User: The target is a GntR family transcriptional regulator from Pseudomonadota.

Target sequence: MRESMNQSSDPDQDIAQQPPAEAVEAAGEDLISSADRAYKIIEARIVQLKYPPGHALSEHQLSRELGISRTPVREAFRRLAVEQLVEILPRKGAFVTEIKINQYLHLLDLRQQLETFMAVRAAKRATPQQRQAMATLAQELRDGIMEPEQAIFVFADRAYKDILVEASRNPFVGGIIAPMHALSRRFWYYYRDQWTEGEAEVAIKRHLALMDAVAIGDEAATHTAVQNLFSYLEGFARRIMDSEYKI

Starting minibinder: SPSRKEIQVMARYARTYAKETGSRNAAELARLLERYLADGSGPADIEAFFNRVDNPSRFIAEIKEVLEAP

Backbone model:
């Protein structure tokens, strides 16, 4: 019924080649949940460079691999394209986007504004439970649970950002900032071997200053910590950009 | 047999995966593991859960792939 006006490309698919209802139900999810699942898996692979820049993405392969129909996979591709992790080219297919340092600098500029807003609101509005969760993450980072550069960009960025989003108490923040974080995580992973030990240590300290300020509810310290963190991240990105253009 | 720390990590992964994907299976796993961590109850319920889930090894591997991504 829903597609009756748009001329289905498979008008006589009355044979059992259509995905069975059990395959969709065996995934344990409706089409919206299947699209969310596909989106998260494909995003993770792009960020990890399992799908590197320029990699061709196949709806058919992913549909079979994930055990879901092509419709939620196609929807996941569209979401990733809105978020600039995927480019959909008519008649050519879907491809993982290239990493462009100039575009990343523009992303950092926008992230800084939004994350200042988010973090200062979180410092003011976090519940005692959210403050304790932030303090616990900060302590885990101090205790060196994982390698410094991996900890700061893999674990702490995801977990503490989720706390900030929730504590900001603004329902629009999460959906706007999540794509920016995914692009940033890919950038970080791509250039992970170019951090010096000294740069990684400062980045960790800047993240800790932000986390501590939010945990104690100090709005002014939070504002300063975000500015200091993003100034440092911008400096790293500009160093990488200068290195690539001088070669 | 998994350690308590390994169960804590998996409970956190399952909860986050459920929030991000809407997976009802991951939400149920998170609830069962969180309950077990709280008071030790429900090992039989956890076993029954894995007997109901289609391809439990793949289910766990997908959760880890998403949550252990950089």
């Amino acid at each position: 019924m829903r597609e009756s006006m748009n001329q289905s490309s498979d008008p006589d698919q009355d044979i059992a080649q259509q995905p069975p209802a059990e395959a969709v139900e065996a995934a344990g999810e409706d089409l919206i949940s299947s699209a969310d699942r596909a989106y998260k898996i494909i995003e993770a692979r792009i960020v990890q460079l399992k799908y590197p820049p320029g990699h061709a993405l196949s709806e058919h392969q992913l549909s079979r691999e994930l055990g879901i129909s092509r419709t939620p996979v196609r929807e996941a591709f569209r979401r990733l394209a809105v978020e600039q992790l995927v480019e959909i080219l008519p008649r050519k297919g879907a491809f993982v986007t290239e990493i462009k340092i100039n575009q990343y600098l523009h992303l950092l500029d926008l992230r800084q504004q939004l994350e200042t807003f988010m973090a200062v609101r979180a410092a003011k509005r976090a519940t005692p439970q959210q403050r304790q969760a932030m303090a616990t993450l900060a302590q885990e980072l101090r205790d060196g649970i994982m390698e410094p550069e991996q900890a700061i960009f893999v674990f702490a960025d995801r977990a503490y950002k989720d706390i900030l989003v929730e504590a900001s108490r603004n329902p629009f923040v999460g959906g706007i900032i999540a794509p920016m974080h995914a692009l940033s995580r890919r950038f970080w992973y791509y250039y992970r071997d170019q951090w010096t030990e000294g740069e990684a240590e400062v980045a960790i300290k800047r993240h800790l200053a932000l986390m501590d300020a939010v945990a104690i509810g100090d709005e002014a310290a939070t504002h300063t910590a975000v500015q200091n963190l993003f100034s440092y991240l911008e400096g790293f990105a500009r160093r990488i950009m200068d290195s690539e253009y001088k070669i | 047999s998994p350690s308590r720390k390994e169960i804590q990590v998996m409970a956190r992964y399952a909860r986050t995966y459920a929030k991000e994907t809407g997976s009802r299976n991951a939400a149920e796993l998170a609830r069962l593991l969180e309950r077990y961590l709280a008071d030790g109850s429900g090992p039989a319920d956890i076993e029954a859960f894995f007997n109901r889930v289609d391809n439990p090894s793949r289910f766990i591997a997908e959760i880890k792939e998403v949550l252990e991504a950089p």

All structures and binding outcomes here are predictions, with no experiment behind them.

Does the binder bind the target better with E6V and P70L?

Reply: No, predicted binding is worse, so the start remains the incumbent, the best design so far. The binder's last residue, P70, rests against target V47, Q48 and Y189, and its backbone hydrogen-bonds to target R185. Binder E6, in helix 1, has no lasting partner. The mutant cannot be placed reliably. A disturbed tail is a plausible cause, but the swaps are not separated.

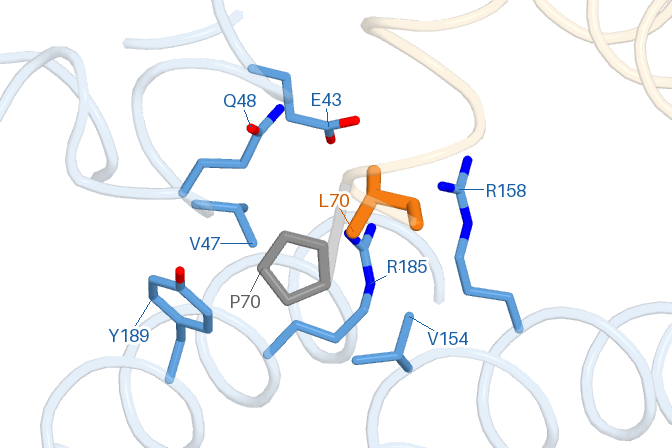
P70L overlaid on the earlier pose, with the old side chain gray, the new one orange and target residues, including V47, Q48 and Y189, blue. These views use one predicted model apiece and draw its polar contacts as dashes; some don't hold up in repeat predictions, and the text doesn't count them.

User: What's the verdict on E62M with P70V?

Reply: Unfavourable, with far weaker predicted binding. Binder E62, in helix 4, forms a salt bridge with target R37 and leans on target I41. Methionine cannot supply that charge, and valine removes the tail's proline ring. Either loss could explain why no dependable binding mode emerges.

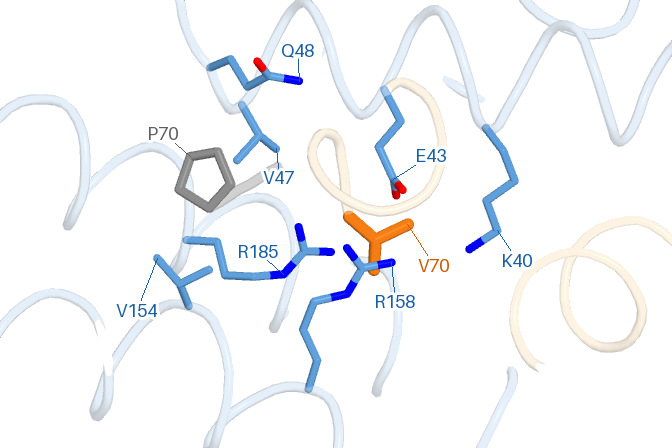
P70V overlaid on the earlier pose, near target V47, Q48 and R185.

User: Does D54P compromise binding relative to the incumbent?

Reply: No, it's a predicted improvement, and this mutant becomes the incumbent. Neither aspartate nor proline at this binder loop position keeps in touch with the target, so contacts don't explain the gain. Proline restricts the backbone and may steady the loop leading into helix 4.

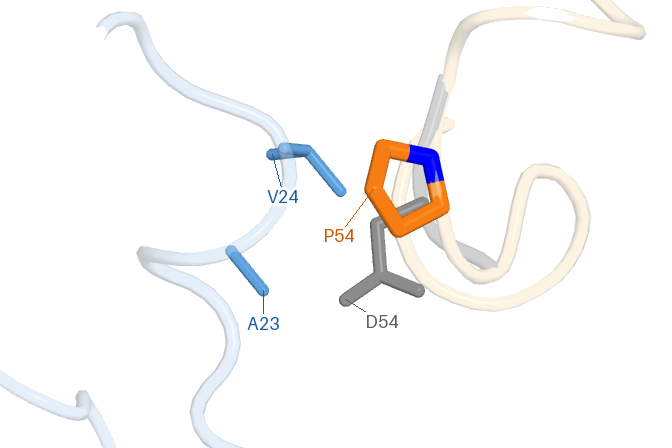
D54P, with the old binder overlaid on the new pose, beside target A23 and V24.

User: Does binding get worse or better with R12H and E20Y?

Reply: Worse, by the prediction. In binder helix 1, R12 pairs with target E140, and E20 with target K40 and R158. Histidine lies against target V154 and F155, and tyrosine still reaches K40 and R158, but neither forms a salt bridge. The binder shifts, and its K19 gains a bridge to target D162, apparently too little compensation.

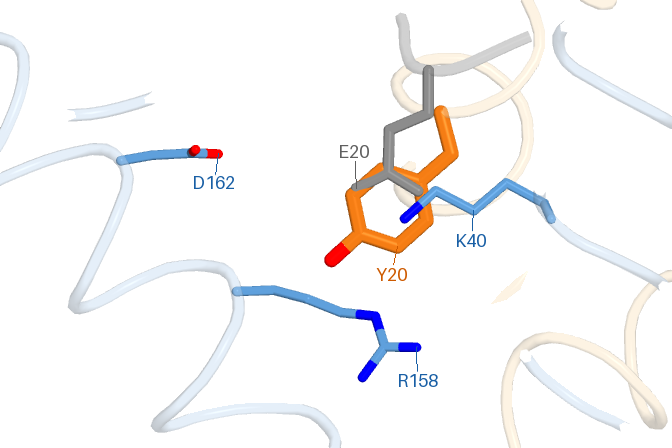
E20Y among target K40, R158 and D162.

User: Does the binder do better with R24Y?

Reply: No, it is predicted to bind far worse. Binder R24, in helix 2, has no stable target contact, yet tyrosine there leaves the binder's placement uncertain. The contacts offer no explanation.

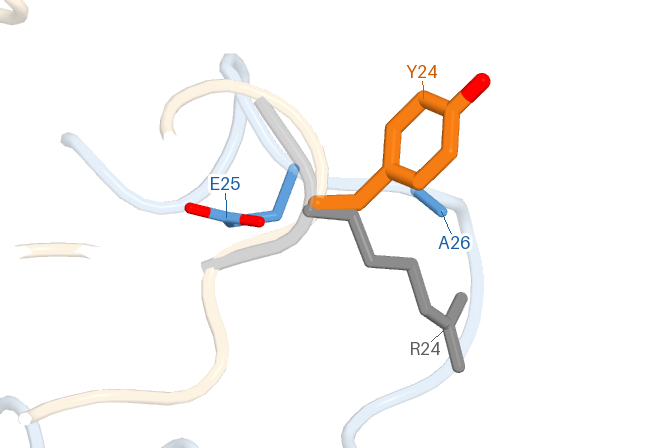
R24Y overlaid on the earlier pose, near target E25 and A26.

User: What's the verdict on N25V?

Reply: Unfavourable: computed binding is much weaker. Binder N25 also lacks a regular target partner, and the mutant has no convincing fit. Asparagine often stabilises the start of a helix, where branched valine does poorly, so the damage may lie within helix 2 itself.

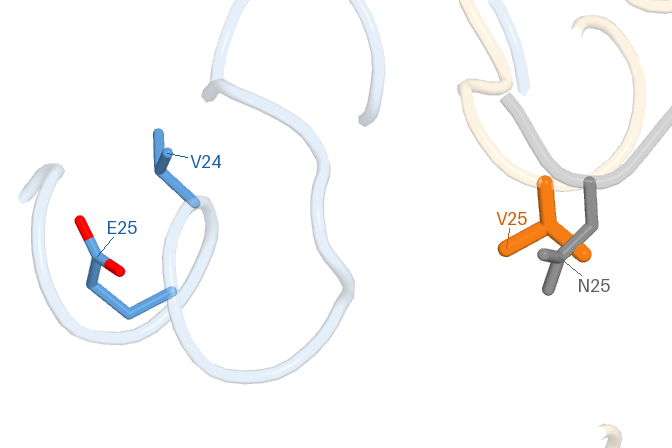
N25V beside target V24 and E25.

User: Do T21R and A69L compromise binding?

Reply: Yes, severely, in the prediction. Binder T21, in helix 1, sits against target R37 and K40, with a backbone hydrogen bond to target S33. Binder A69, in the tail, nestles by target A44 and Q48. The mutant's position is unresolved. Arginine may be repelled by its positive neighbours, and leucine may crowd a spot suited to alanine.

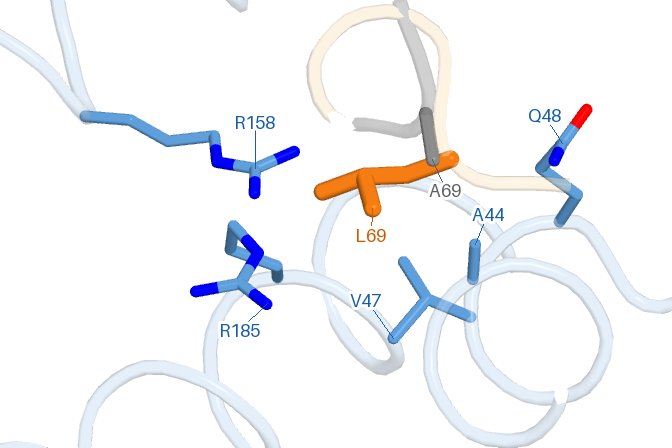
A69L overlaid on the earlier pose, near target A44, V47 and Q48.

User: Can you tell me whether binding gets worse or better with E65Y and V66W?

Reply: Far worse is the expectation. In helix 4, binder E65 makes salt bridges with target R45 and K50, while binder V66 fits against target K40 and I41. Tyrosine gives up the charge, and tryptophan is probably too bulky for valine's place. With no trustworthy complex and both swaps together, neither can be singled out.

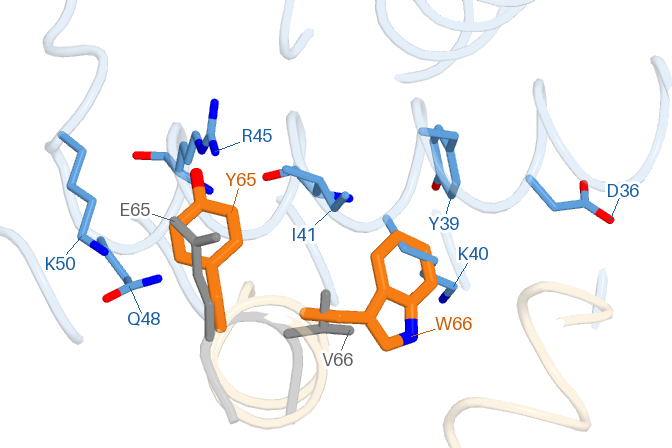
E65Y and V66W overlaid on the earlier pose, with target K40, I41, R45 and K50.

User: Is binding better with K5M and Y17Q?

Reply: No, modelled binding is far worse. Along binder helix 1, K5 lies against target I145 and Y17 only grazes target R37. The mutant finds no clear placement, which these modest contacts hardly explain, particularly as methionine should suit a hydrophobic neighbour. Losing the aromatic ring might disturb the binder's own packing.

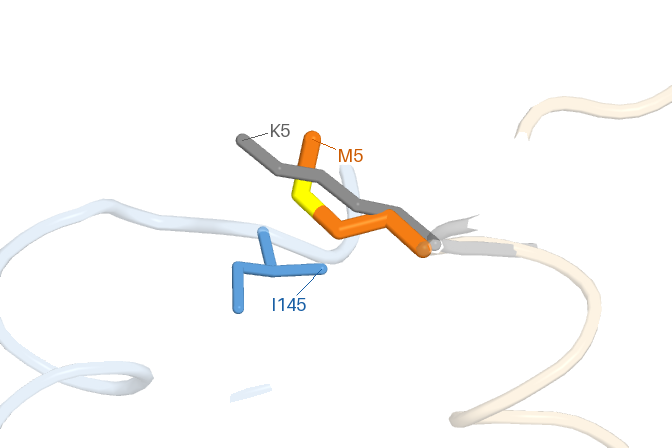
K5M overlaid on the earlier pose, next to target I145.

User: What's the verdict on P54L with P70D?

Reply: Unfavourable, with a large predicted loss. Binder P54 has no persistent target contact, but leucine removes the proline that helped earlier. In the incumbent, binder P70 meets target V47, Q48, W188 and Y189, a largely nonpolar patch that probably suits charged aspartate poorly. The mutant's own contacts cannot be established.

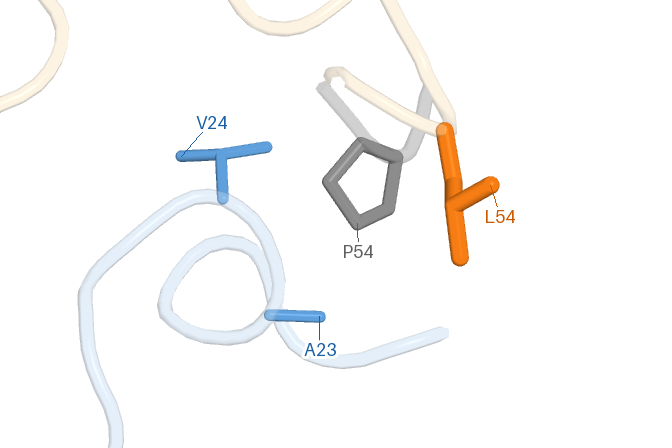
P54L overlaid on the earlier pose, near target A23 and V24.

User: Does R24K compromise binding relative to the incumbent?

Reply: No, it roughly matches it in the prediction, so the incumbent stays, with R24. Like arginine, lysine holds no steady target contact. The binder shifts: its Q8 reaches target I145 and its Y13 and L67 reach target V154, while contacts such as binder A69 with target A44 lapse. Given the tyrosine result, this position may prefer a flexible, positive side chain.

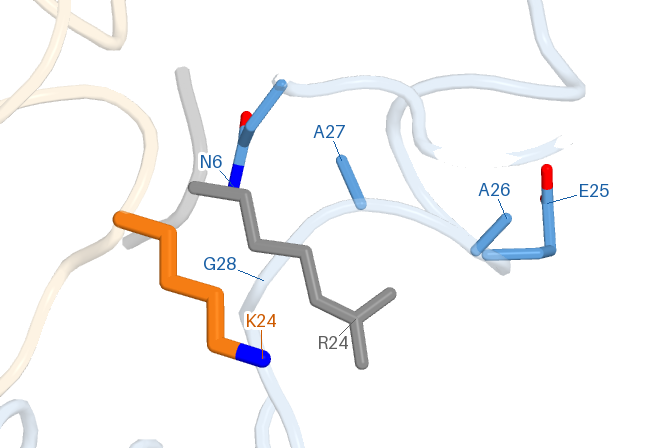
R24K near target E25, A26, A27 and G28.

User: Does binding get worse or better with P54W and E65D?

Reply: Much worse, as modelled. Aspartate keeps binder E65's charge but is shorter, so it may struggle to reach target R45 and K50. Tryptophan also displaces the binder's helpful loop proline, and the mutant has no reliable pose, so side-chain length is only one candidate cause.

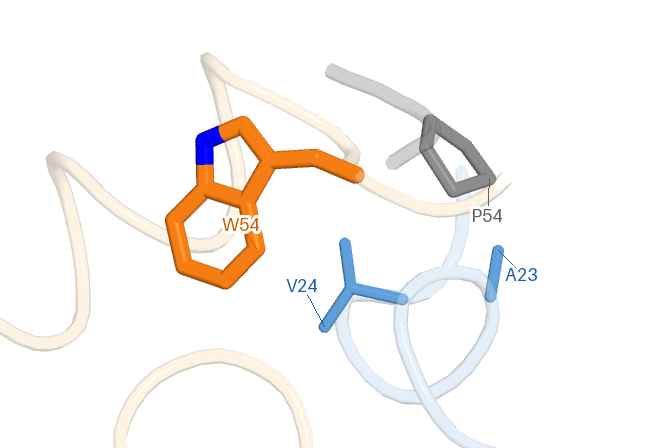
P54W overlaid on the earlier pose, beside target A23 and V24.

User: Does the binder bind better with R12A and Y17M?

Reply: No, far worse by prediction. Alanine can reproduce neither binder R12's salt bridge to target E140 nor, probably, its contact with target F155. Methionine replaces binder Y17, which just brushes target R37. No settled complex results. The lost bridge is an obvious suspect, but the earlier mutant lacking Y17 also fares badly.

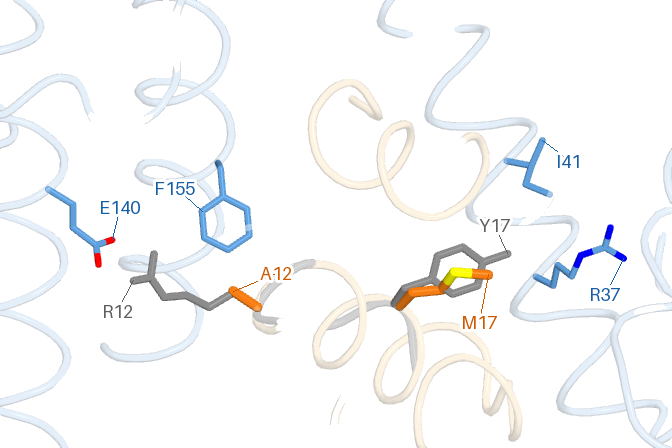
R12A and Y17M overlaid on the earlier pose, with target R37, I41, E140 and F155.

User: What's the verdict on E20W with P70G?

Reply: Unfavourable, with weaker binding expected. Tryptophan lies against target K40 and R158 without binder E20's salt bridges, and glycine merely skims target Q48 and Y189 where proline sat closely. The binder moves, and its E65 loses the bridge to target K50. New contacts, including a hydrogen bond from binder Y13 to target Q150, seem insufficient to offset this.

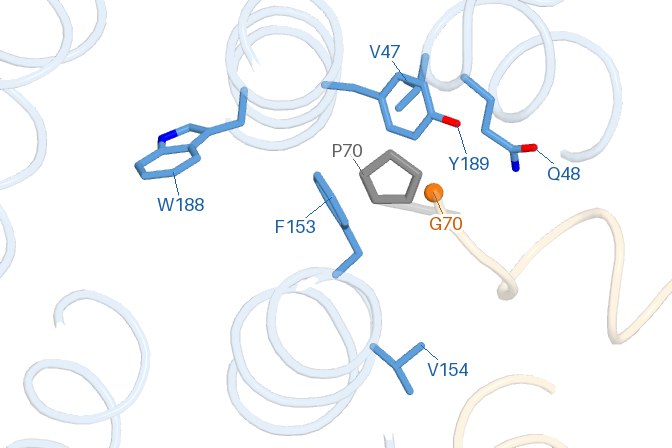
P70G near target V47, Q48, W188 and Y189.

User: Do Y13L and E47Q compromise binding?

Reply: No, they improve predicted binding, and both join D54P in the incumbent. In helix 1, binder Y13 touches target F155, whereas leucine meets neighbouring V154. Binder position 47, in helix 3, has no lasting target contact either way. As the pose shifts, binder Q8 reaches target I145, and binder E20 trades its salt bridge with target K40 for a backbone hydrogen bond. The smaller leucine may let helix 1 settle better, though its effect is not isolated.

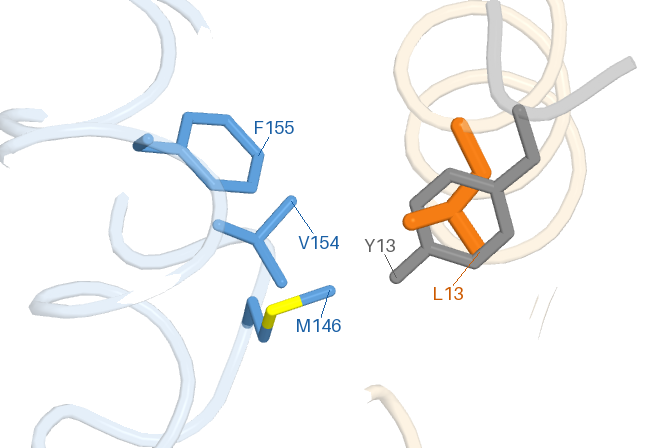
Y13L beside target M146, V154 and F155.

User: Can you tell me whether binding gets worse or better with K19G and E62V?

Reply: Far worse, according to the prediction. Binder K19 forms a salt bridge with target E166, and binder E62 with target R37. The swaps remove both charges, and glycine may also loosen helix 1. The mutant cannot be positioned with any certainty, plausibly because helices 1 and 4 each lose an anchor.

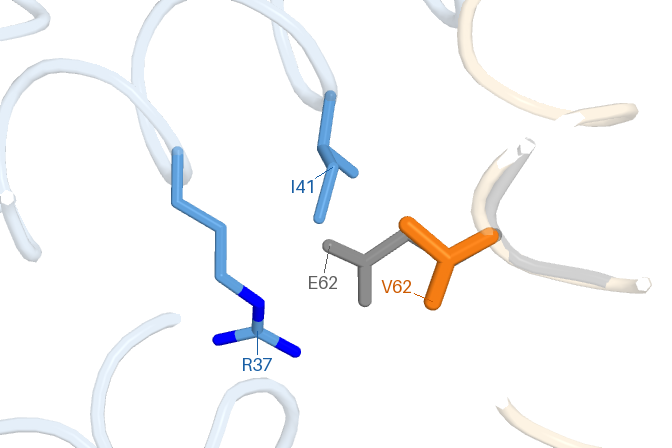
E62V overlaid on the earlier pose, against target R37 and I41.

User: Does the binder bind better with N51D and E68G?

Reply: Yes, predicted binding is better, and this mutant becomes the incumbent. Binder E68, in the tail, bridges to target R158 and R185 but also sits near the target's negative E43. Glycine only brushes target Q48, V154 and Y189. Binder position 51, in helix 3, has no steady partner before or after. Elsewhere, binder E20 gains salt bridges to target K40 and K161, and binder N25 hydrogen-bonds to the backbone of target G28. Less repulsion and a freer tail may outweigh the lost bridges, but N51D could contribute too.

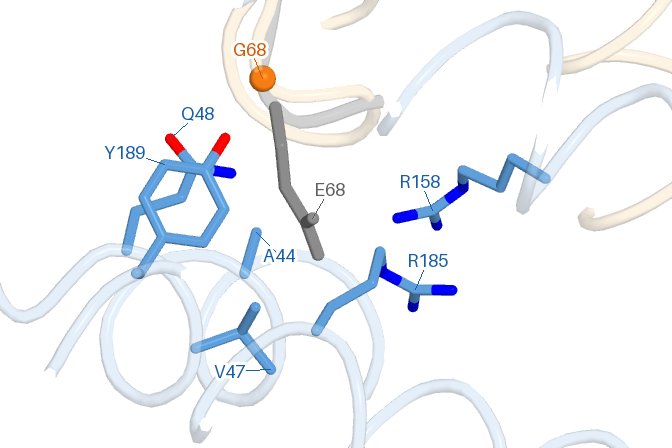
E68G among target A44, Q48, R158, R185 and Y189.

User: Which design is best overall?

Reply: The incumbent carrying Y13L, E47Q, N51D, D54P and E68G. It is predicted to bind far better than the start, with a confidently modelled interface.

Final sequence: SPSRKEIQVMARLARTYAKETGSRNAAELARLLERYLADGSGPADIQAFFDRVPNPSRFIAEIKEVLGAP

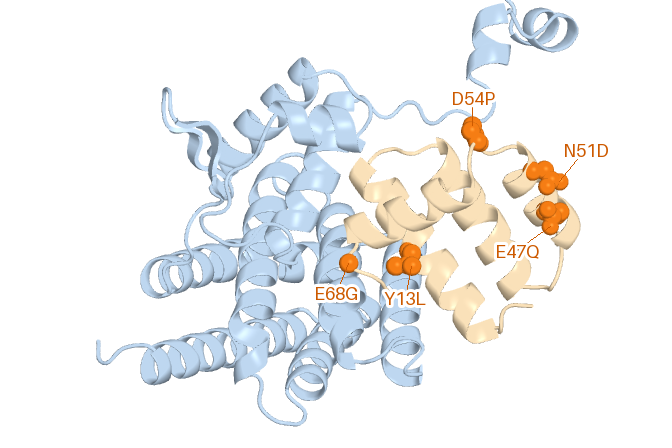
The final complex, with the target pale blue, the binder pale orange and side chains that differ from the start as orange spheres.

User: What does this target want from a binder?

Reply: The predictions favour matched charges along binder helices 1 and 4. Positive R12 and K19 meet target E140 and E166. Binder E20 pairs with target K40, R158 and K161, while binder E62 and E65 pair with target R37 and R45.

Close packing supports those bridges: binder K5, Q8 and V9 against target I145, binder Y17 and T21 against target I32, and the binder's compact V66 against target K40 and I41. Binder S23, R24 and N25 add hydrogen bonds to the target loop around D30. Within the binder, the predictions favour arginine or lysine at 24, asparagine at 25 and proline at 54. L13 with Q47, and D51 with G68, are supported only as pairs.

They disfavour tyrosine at binder position 24 and valine at 25. Less certainly, because the evidence comes from paired swaps, they argue against aromatics at 20, bulk at 21, 66 or 69, replacing Y17 or P70, and neutralising or shortening the side chains that form the helices' salt bridges.